Binder design review: UPF0102 protein DCR23_03195

The binder covered a largely helical patch near the N-terminus of UPF0102 protein DCR23_03195, from Clostridia, along with adjoining strand and loop residues. It was an 89-residue minibinder that met this surface with two helices. All structures and binding outcomes were computed, and none was measured.

Target sequence: MDKAYIGAYGEFLTGRYLRDNGCEILDANYRCRLGEVDIIAADSKYIAFVEVKTRKKDSLIKASDAVDYNKRKRIIATAQFYLSKNPSSLQPRFDVAEVYLDGYRADKFNYIKNAYTAENF

Starting binder: MSEEELDRLIDKLFRMIIDKFYELFERLRSLDVSEEQAKMIQKVLHRIIVRYGLKALRAKDKEELEKLKEEFEKEKKSIAEELEEEIKD

The two are predicted to dock like this:
């Protein structure tokens, strides 16, 4: 199965996690000319801009959970644009979901709240 | 219907959506598309797959899932026709 289709399943599983943990999913694959965000979700305190990283179970590369500098800048810029069009009193948060798949089964799921901040941008 | 049974129906629908779009992608690739066209097609289909998956997660009962399935089938047909025309032109 193509890597892009595996990624869609990772985003679906992340959406289920967020729903099951009391979040409302506000948008997915939100794009503007500045970049894109995989999932936008909110609870009573936070509005989370979520990056979903999907890997096969056998991946030899267990990269750190850090999103690279340039991608973080694009996600933060996209989130700022979203909030300019969709004002919110909730605290912005930047999260990462790491999904390891064995075929169509989730082998491992790691959700990292507050993986990085906008302070450095 | 229990919440667990609803979630199983949601999973089944999403897997069907993925499988149907994978079949569409393979059919479109057989039209001798460039690497750039193939990447663009993948991006378009990916966004639609995720959109319907996340809509399915919000369904409250089986009736909402059946409506979503009907919506998906109509959109799949529409996008398939559009992409085929763009490739042939």
């Amino acid at each position: 199965m193509d890597k892009a289709y595996i990624g869609a399943y990772g985003e679906f599983l992340t959406g289920r996690y967020l729903r099951d943990n009391g979040c409302e999913i506000l948008d997915a694959n939100y794009r503007c000319r500045l970049g894109e965000v995989d999932i936008i979700a909110a609870d009573s305190k936070y509005i989370a801009f979520v990056e979903v990283k999907t890997r096969k179970k056998d991946s030899l590369i267990k990269a750190s959970d850090a999103v690279d500098y340039n991608k973080r800048k694009r996600i933060i810029a996209t989130a700022q644009f979203y909030l300019s069009k969709n004002p919110s009193s909730l605290q912005p948060r930047f999260d990462v979901a790491e999904v390891y798949l064995d075929g169509y089964r989730a082998d491992k799921f790691n959700y990292i709240k507050n993986a990085y901040t906008a302070e450095n941008f | 219907m229990s919440e667990e049974e609803l979630d199983r129906l949601i999973d089944k629908l999403f897997r069907m959506i993925i499988d149907k779009f994978y079949e569409l992608f393979e059919r479109l690739r057989s039209l001798d598309v460039s690497e750039e066209q193939a990447k663009m097609i993948q991006k378009v289909l990916h966004r639609i797959i995720v959109r319907y998956g996340l809509k399915a997660l919000r369904a409250k009962d089986k009736e909402e899932l059946e409506k979503l399935k009907e919506e998906f089938e109509k959109e799949k047909k529409s996008i398939a026709e559009e992409l085929e025309e763009e490739i042939k032109d």

Mutations always refer to the binder. Each mutant was built on and compared with the parent, the best design up to that point.

1. R15L, I18M and L54I replaced residues lying against target Tyr104, Tyr5/Tyr9 and Ile25, respectively. This mutant looked like an improvement in predicted binding and became the parent. Leu15 touched both target Tyr9 and Tyr104, Met18 lay against Met1 and Tyr9, and Ile54 kept Ile25. A nonpolar leucine plausibly suited the two rings, though no mutation could be credited alone.

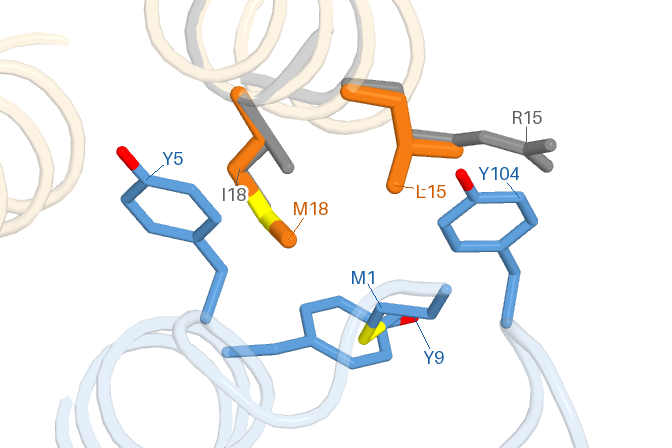
I18M and R15L by target Met1, Tyr5, Tyr9 and Tyr104, with old side chains gray, new ones orange and target residues blue. Each close-up shows one of several predicted models, with close polar atoms joined by dashes; the text follows the consensus of the predictions, so the two can differ.

2. D7N, Y22Q and R47K altered a salt bridge to target Arg19, packing against Asp2 and Tyr5, and a backbone hydrogen bond to Asn29. Against the parent, the mutant likely tied on predicted binding and was not kept. Asn7 hydrogen-bonded to target Arg19, Lys47 still met Asn29, and Gln22 only grazed the surface. Similar polar side chains apparently sufficed at 7 and 47.

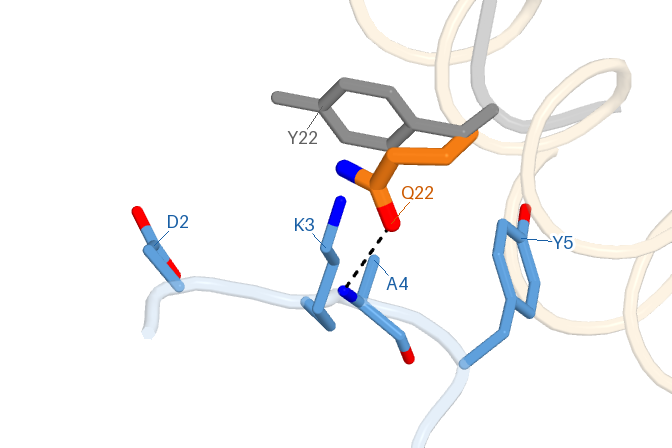
Y22Q by target Asp2, Lys3, Ala4 and Tyr5.

3. F14H, Y22F and L57R changed residues resting on target Tyr9/Phe12, Asp2/Tyr5 and Phe12/Gly15/Arg16/Arg19, respectively. They made for a far worse predicted binder. No reliable pose emerged, so contacts could not explain the loss. Placing Arg57 beside two target arginines, and a more polar histidine against aromatic rings, were plausible causes.

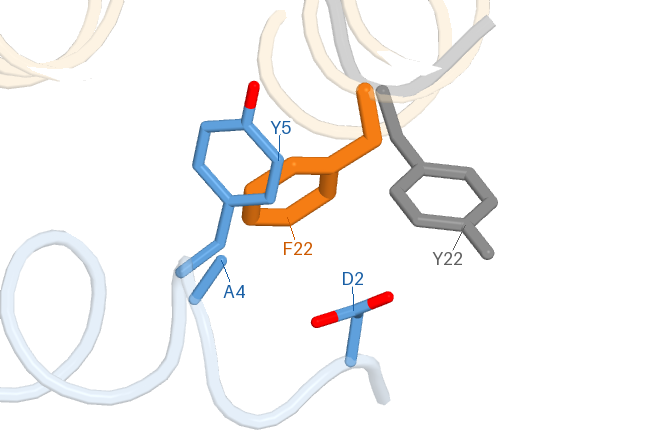
Y22F, overlaid on the parent's pose, by target Asp2, Ala4 and Tyr5.

4. F14W enlarged the ring on target Tyr9 and Phe12, while I54L restored the original residue beside Ile25. The pair was predicted to weaken binding. Trp14 added target Ala8, but binder Leu15 and Met18 both lost Tyr9, and Leu54 made only glancing contacts. The bulky indole may have displaced its neighbors.

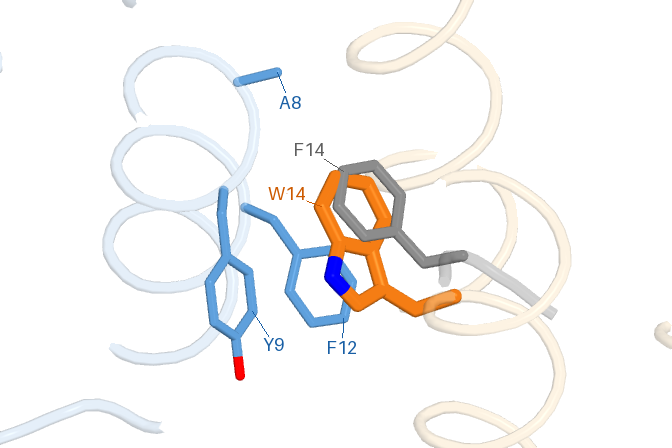
F14W by target Ala8, Tyr9 and Phe12.

5. D7N, F14L and Y22L replaced the partners of target Arg19, Tyr9/Phe12 and Asp2/Tyr5. Introducing them sharply lowered predicted affinity. Leu14 met target Phe12 and Arg16, Leu22 met Tyr5 and Tyr104, and binder Ile10 and Leu15 lost their packing. D7N had been tolerated in mutant 2, so suspicion fell on the new leucines.

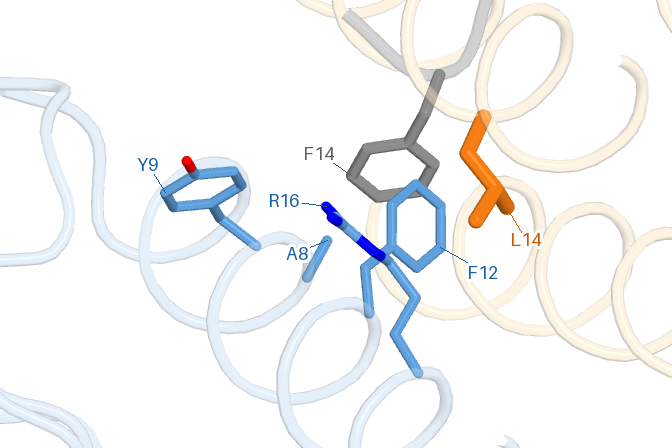
F14L by target Ala8, Tyr9, Phe12 and Arg16.

6. F25I and R58Y replaced a residue grazing target Tyr5 and one hydrogen-bonded to the Ile25 backbone. Predicted binding came out about equal, and the parent stayed. Binder Ile25 settled against target Tyr5, while Tyr58 lay on Arg19 and Ile25 and bonded to the Cys23 backbone. Lost contacts with target Met1, Tyr9 and Tyr104 may have offset these gains.

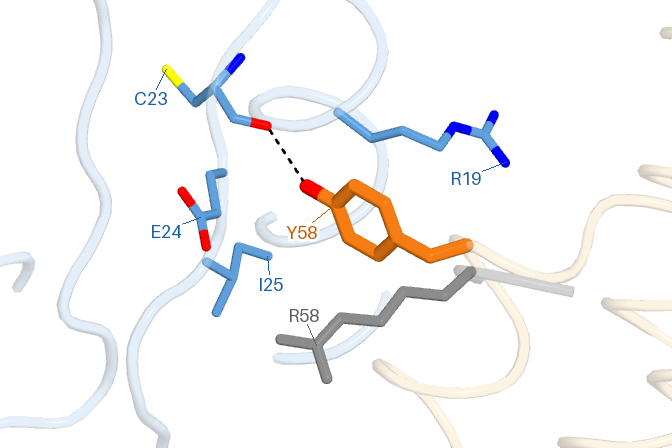
R58Y by target Arg19, Cys23, Glu24 and Ile25.

7. K43I changed a lysine that brushed target Arg31, and L57V shortened the leucine covering Phe12, Gly15, Arg16 and Arg19. In the models, this looked like a step backward. Ile43 found no lasting contact, and Val57 no longer reached target Gly15. Glycine leaves a hollow on a helix, which leucine probably filled better.

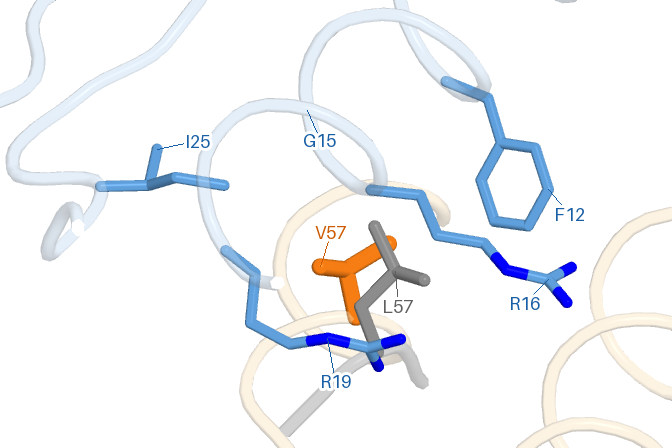
L57V by target Phe12, Gly15, Arg16, Arg19 and Ile25.

8. D7W and Y22R replaced the salt bridge to target Arg19 and the ring against Asp2 and Tyr5. Against the parent, the mutant lost heavily on predicted binding. Trp7 lay on target Arg19 and Asp20, while Arg22 scarcely reached Tyr5. Hydrogen bonds to target Tyr104 and Asn29 also disappeared. The added bulk seemingly could not replace a polar partner for Arg19.

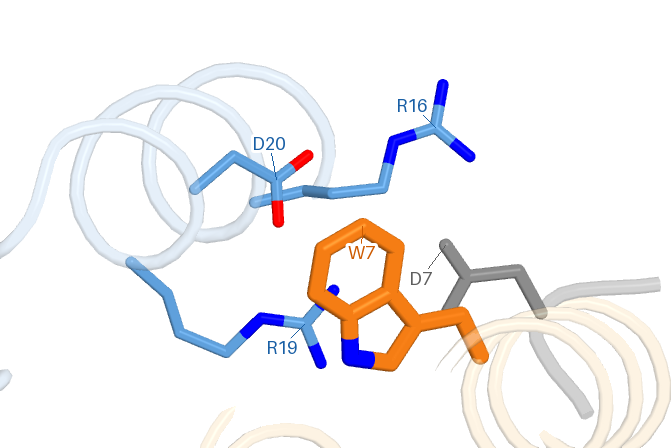
D7W by target Arg16, Arg19 and Asp20.

9. F21I and L45I changed two residues skimming target Tyr5, and R47L replaced the arginine bonded to the Asn29 backbone. The result was a worse predicted binder. Ile45 packed against target Tyr5, and Ile21 remained marginal. Leu47 still touched Asn29, but its side chain could not donate a hydrogen bond, which may have contributed.

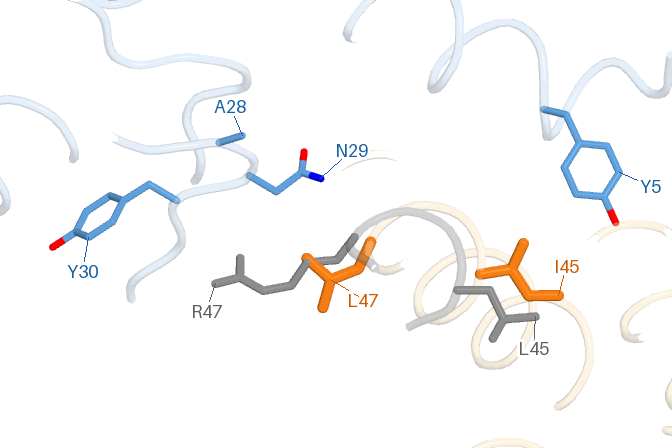
R47L and L45I by target Tyr5, Ala28, Asn29 and Tyr30.

10. F25V and R47F replaced a light contact with target Tyr5 and the hydrogen bond to Asn29. The pair was predicted to weaken binding. Val25 made no steady contact, and Phe47 rested on target Asn29 without bonding. Together with mutants 2 and 9, this suggested that position 47 preferred a long, polar side chain.

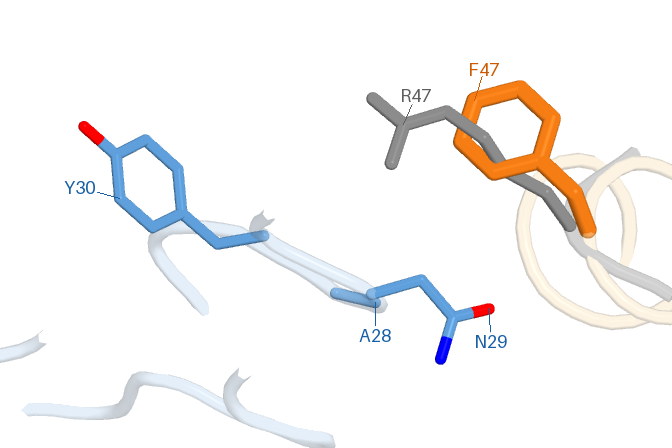
R47F by target Ala28, Asn29 and Tyr30.

11. I54T and L57E put polar groups in place of residues on target Ile25 and the Phe12/Gly15/Arg16/Arg19 patch. Introducing them greatly lowered predicted affinity. Glu57 formed salt bridges with both target arginines but left Gly15, and Thr54 lost Ile25. The charge pairs probably could not repay the lost hydrophobic packing and the cost of stripping water from a carboxylate.

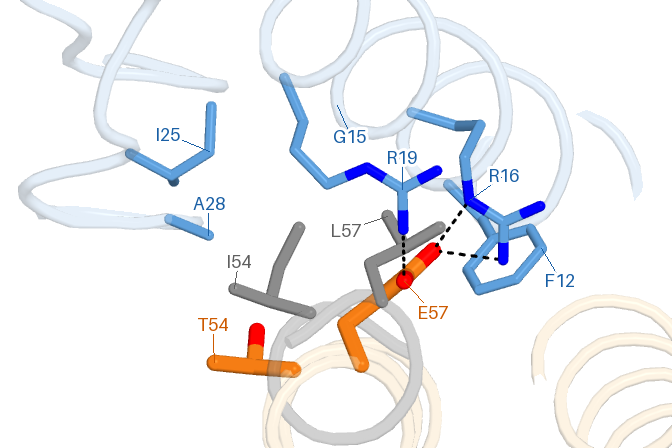
L57E and I54T by target Phe12, Gly15, Arg16, Arg19, Ile25 and Ala28.

12. F14L, H46K and G53W replaced the ring on target Tyr9/Phe12, the histidine that covered Gly7/Ala8 and bonded to Glu11, and a glycine near Phe12. Predicted binding came out far weaker. Leu14 kept only target Phe12, and Lys46 paired with Glu11 but lost Gly7. Trp53 reached from target Glu11 to Ile39, and its bulk may have disturbed a close fit.

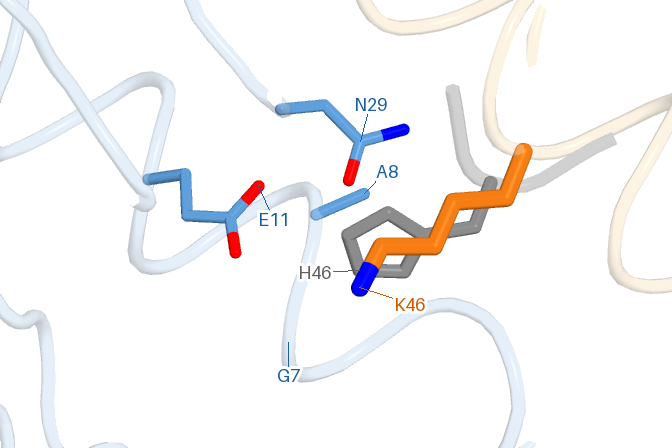
H46K by target Gly7, Ala8, Glu11 and Asn29.

13. F14G, R47Q and I54Q changed the partners of target Tyr9/Phe12, Asn29 and Ile25. In the models, this looked like a large step backward. No dependable pose was available to interpret. Two hydrophobic contacts were presumably weakened at once, and glycine may also have loosened the first helix.

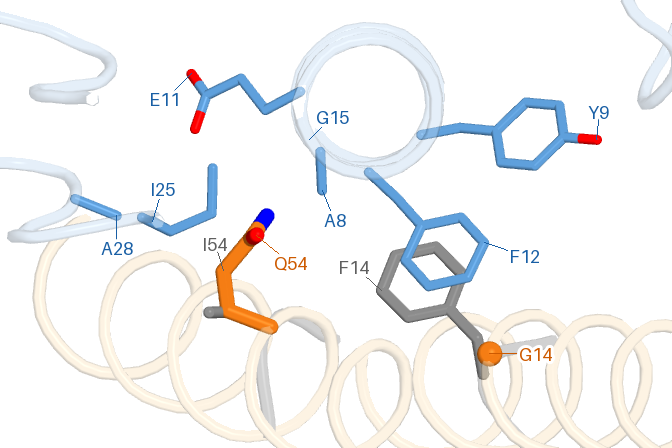
I54Q and F14G by target Ala8, Tyr9, Glu11, Phe12, Gly15, Ile25 and Ala28.

14. L15Q, D19P and L45E altered packing on target Tyr9/Tyr104, a hydrogen bond to Tyr104 and a slight contact with Tyr5. The mutant lost to the parent by a wide predicted margin. Gln15 and Pro19 held no steady contacts, and Glu45 touched target Ala4 but sat near the like-charged Asp2. Repulsion, lost packing and a mid-helix proline could each have contributed.

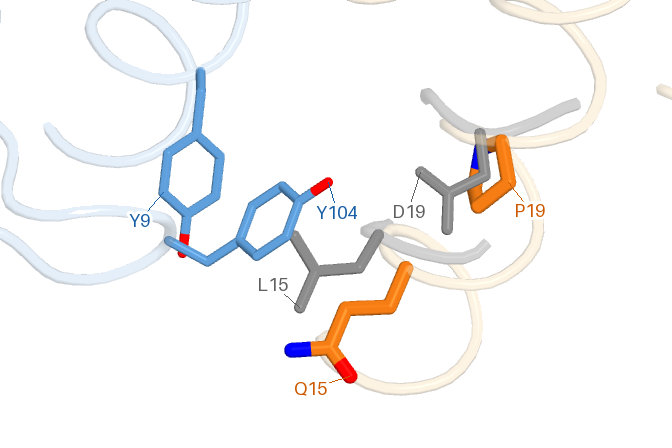
L15Q and D19P by target Tyr9 and Tyr104.

15. D7W, F14L and M18I replaced the partners of target Arg19, Tyr9/Phe12 and Met1/Tyr9. They made for a much worse predicted binder, with no trustworthy pose to show why. Trp7 and Leu14 had each appeared in earlier large losses, whereas Ile18 had been accommodated in the starting design.

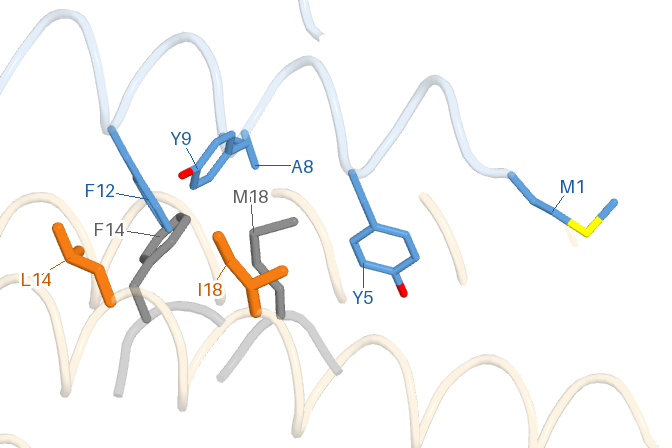
M18I and F14L by target Met1, Tyr5, Ala8, Tyr9 and Phe12.

16. D11T and F14I replaced a salt bridge to target Arg16 and the ring on Tyr9 and Phe12. The pair was predicted to strengthen binding and was kept. Thr11 hydrogen-bonded to target Arg16, and Ile14 touched Phe12. Binder Leu45 gained target Tyr5 and Val50 gained Asn29, although Asp19 lost its bond to Tyr104. Smaller side chains may have let the helices settle closer, but the contacts did not explain why this mutant gained while those with Leu14 lost.

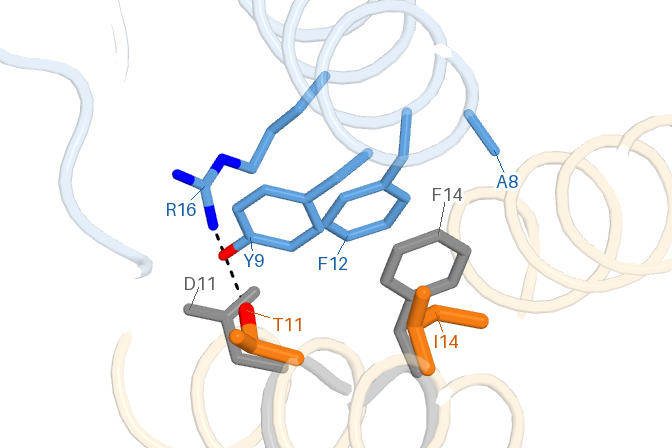
F14I and D11T by target Ala8, Tyr9, Phe12 and Arg16.

Mutant 16 was the best design overall, with a confidently modelled interface and better predicted binding than the start. It carried D11T, F14I, R15L, I18M and L54I.

Final binder: MSEEELDRLITKLILMIMDKFYELFERLRSLDVSEEQAKMIQKVLHRIIVRYGIKALRAKDKEELEKLKEEFEKEKKSIAEELEEEIKD

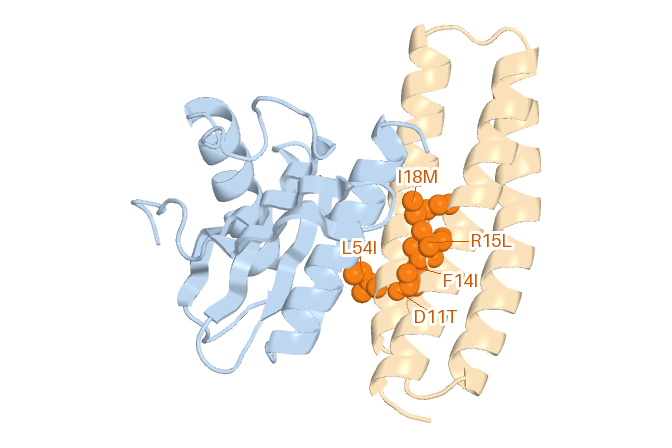
The final complex, with the target pale blue, the binder pale orange and side chains changed from the start as orange spheres.

Because mutations always came in groups, preferences at single positions remained inferences. The predictions favored nonpolar, mostly medium-sized side chains along the target's N-terminal helix: Ile10 and Ile14 on Phe12, Leu15 and Met18 around Tyr9, Ile49 and Val50 on Ala8, and Leu57 over Gly15. Binder Ile54 covered target Ile25 beside them.

Around this core, the predictions favored polar partners: Asp or Asn at 7 for target Arg19, Thr11 for Arg16, His46 for Glu11, and Arg or Lys at 47 for Asn29. The hydrogen bond from binder Asp19 to target Tyr104 appeared dispensable.

The predictions argued against charge or a shorter side chain at 57, polar residues at 54, nonpolar residues at 47, tryptophan at 7, 14 or 53, and proline within the first helix. At 14, only isoleucine appeared in an improved mutant as a replacement for phenylalanine. New salt bridges did not rescue mutants that gave up close packing.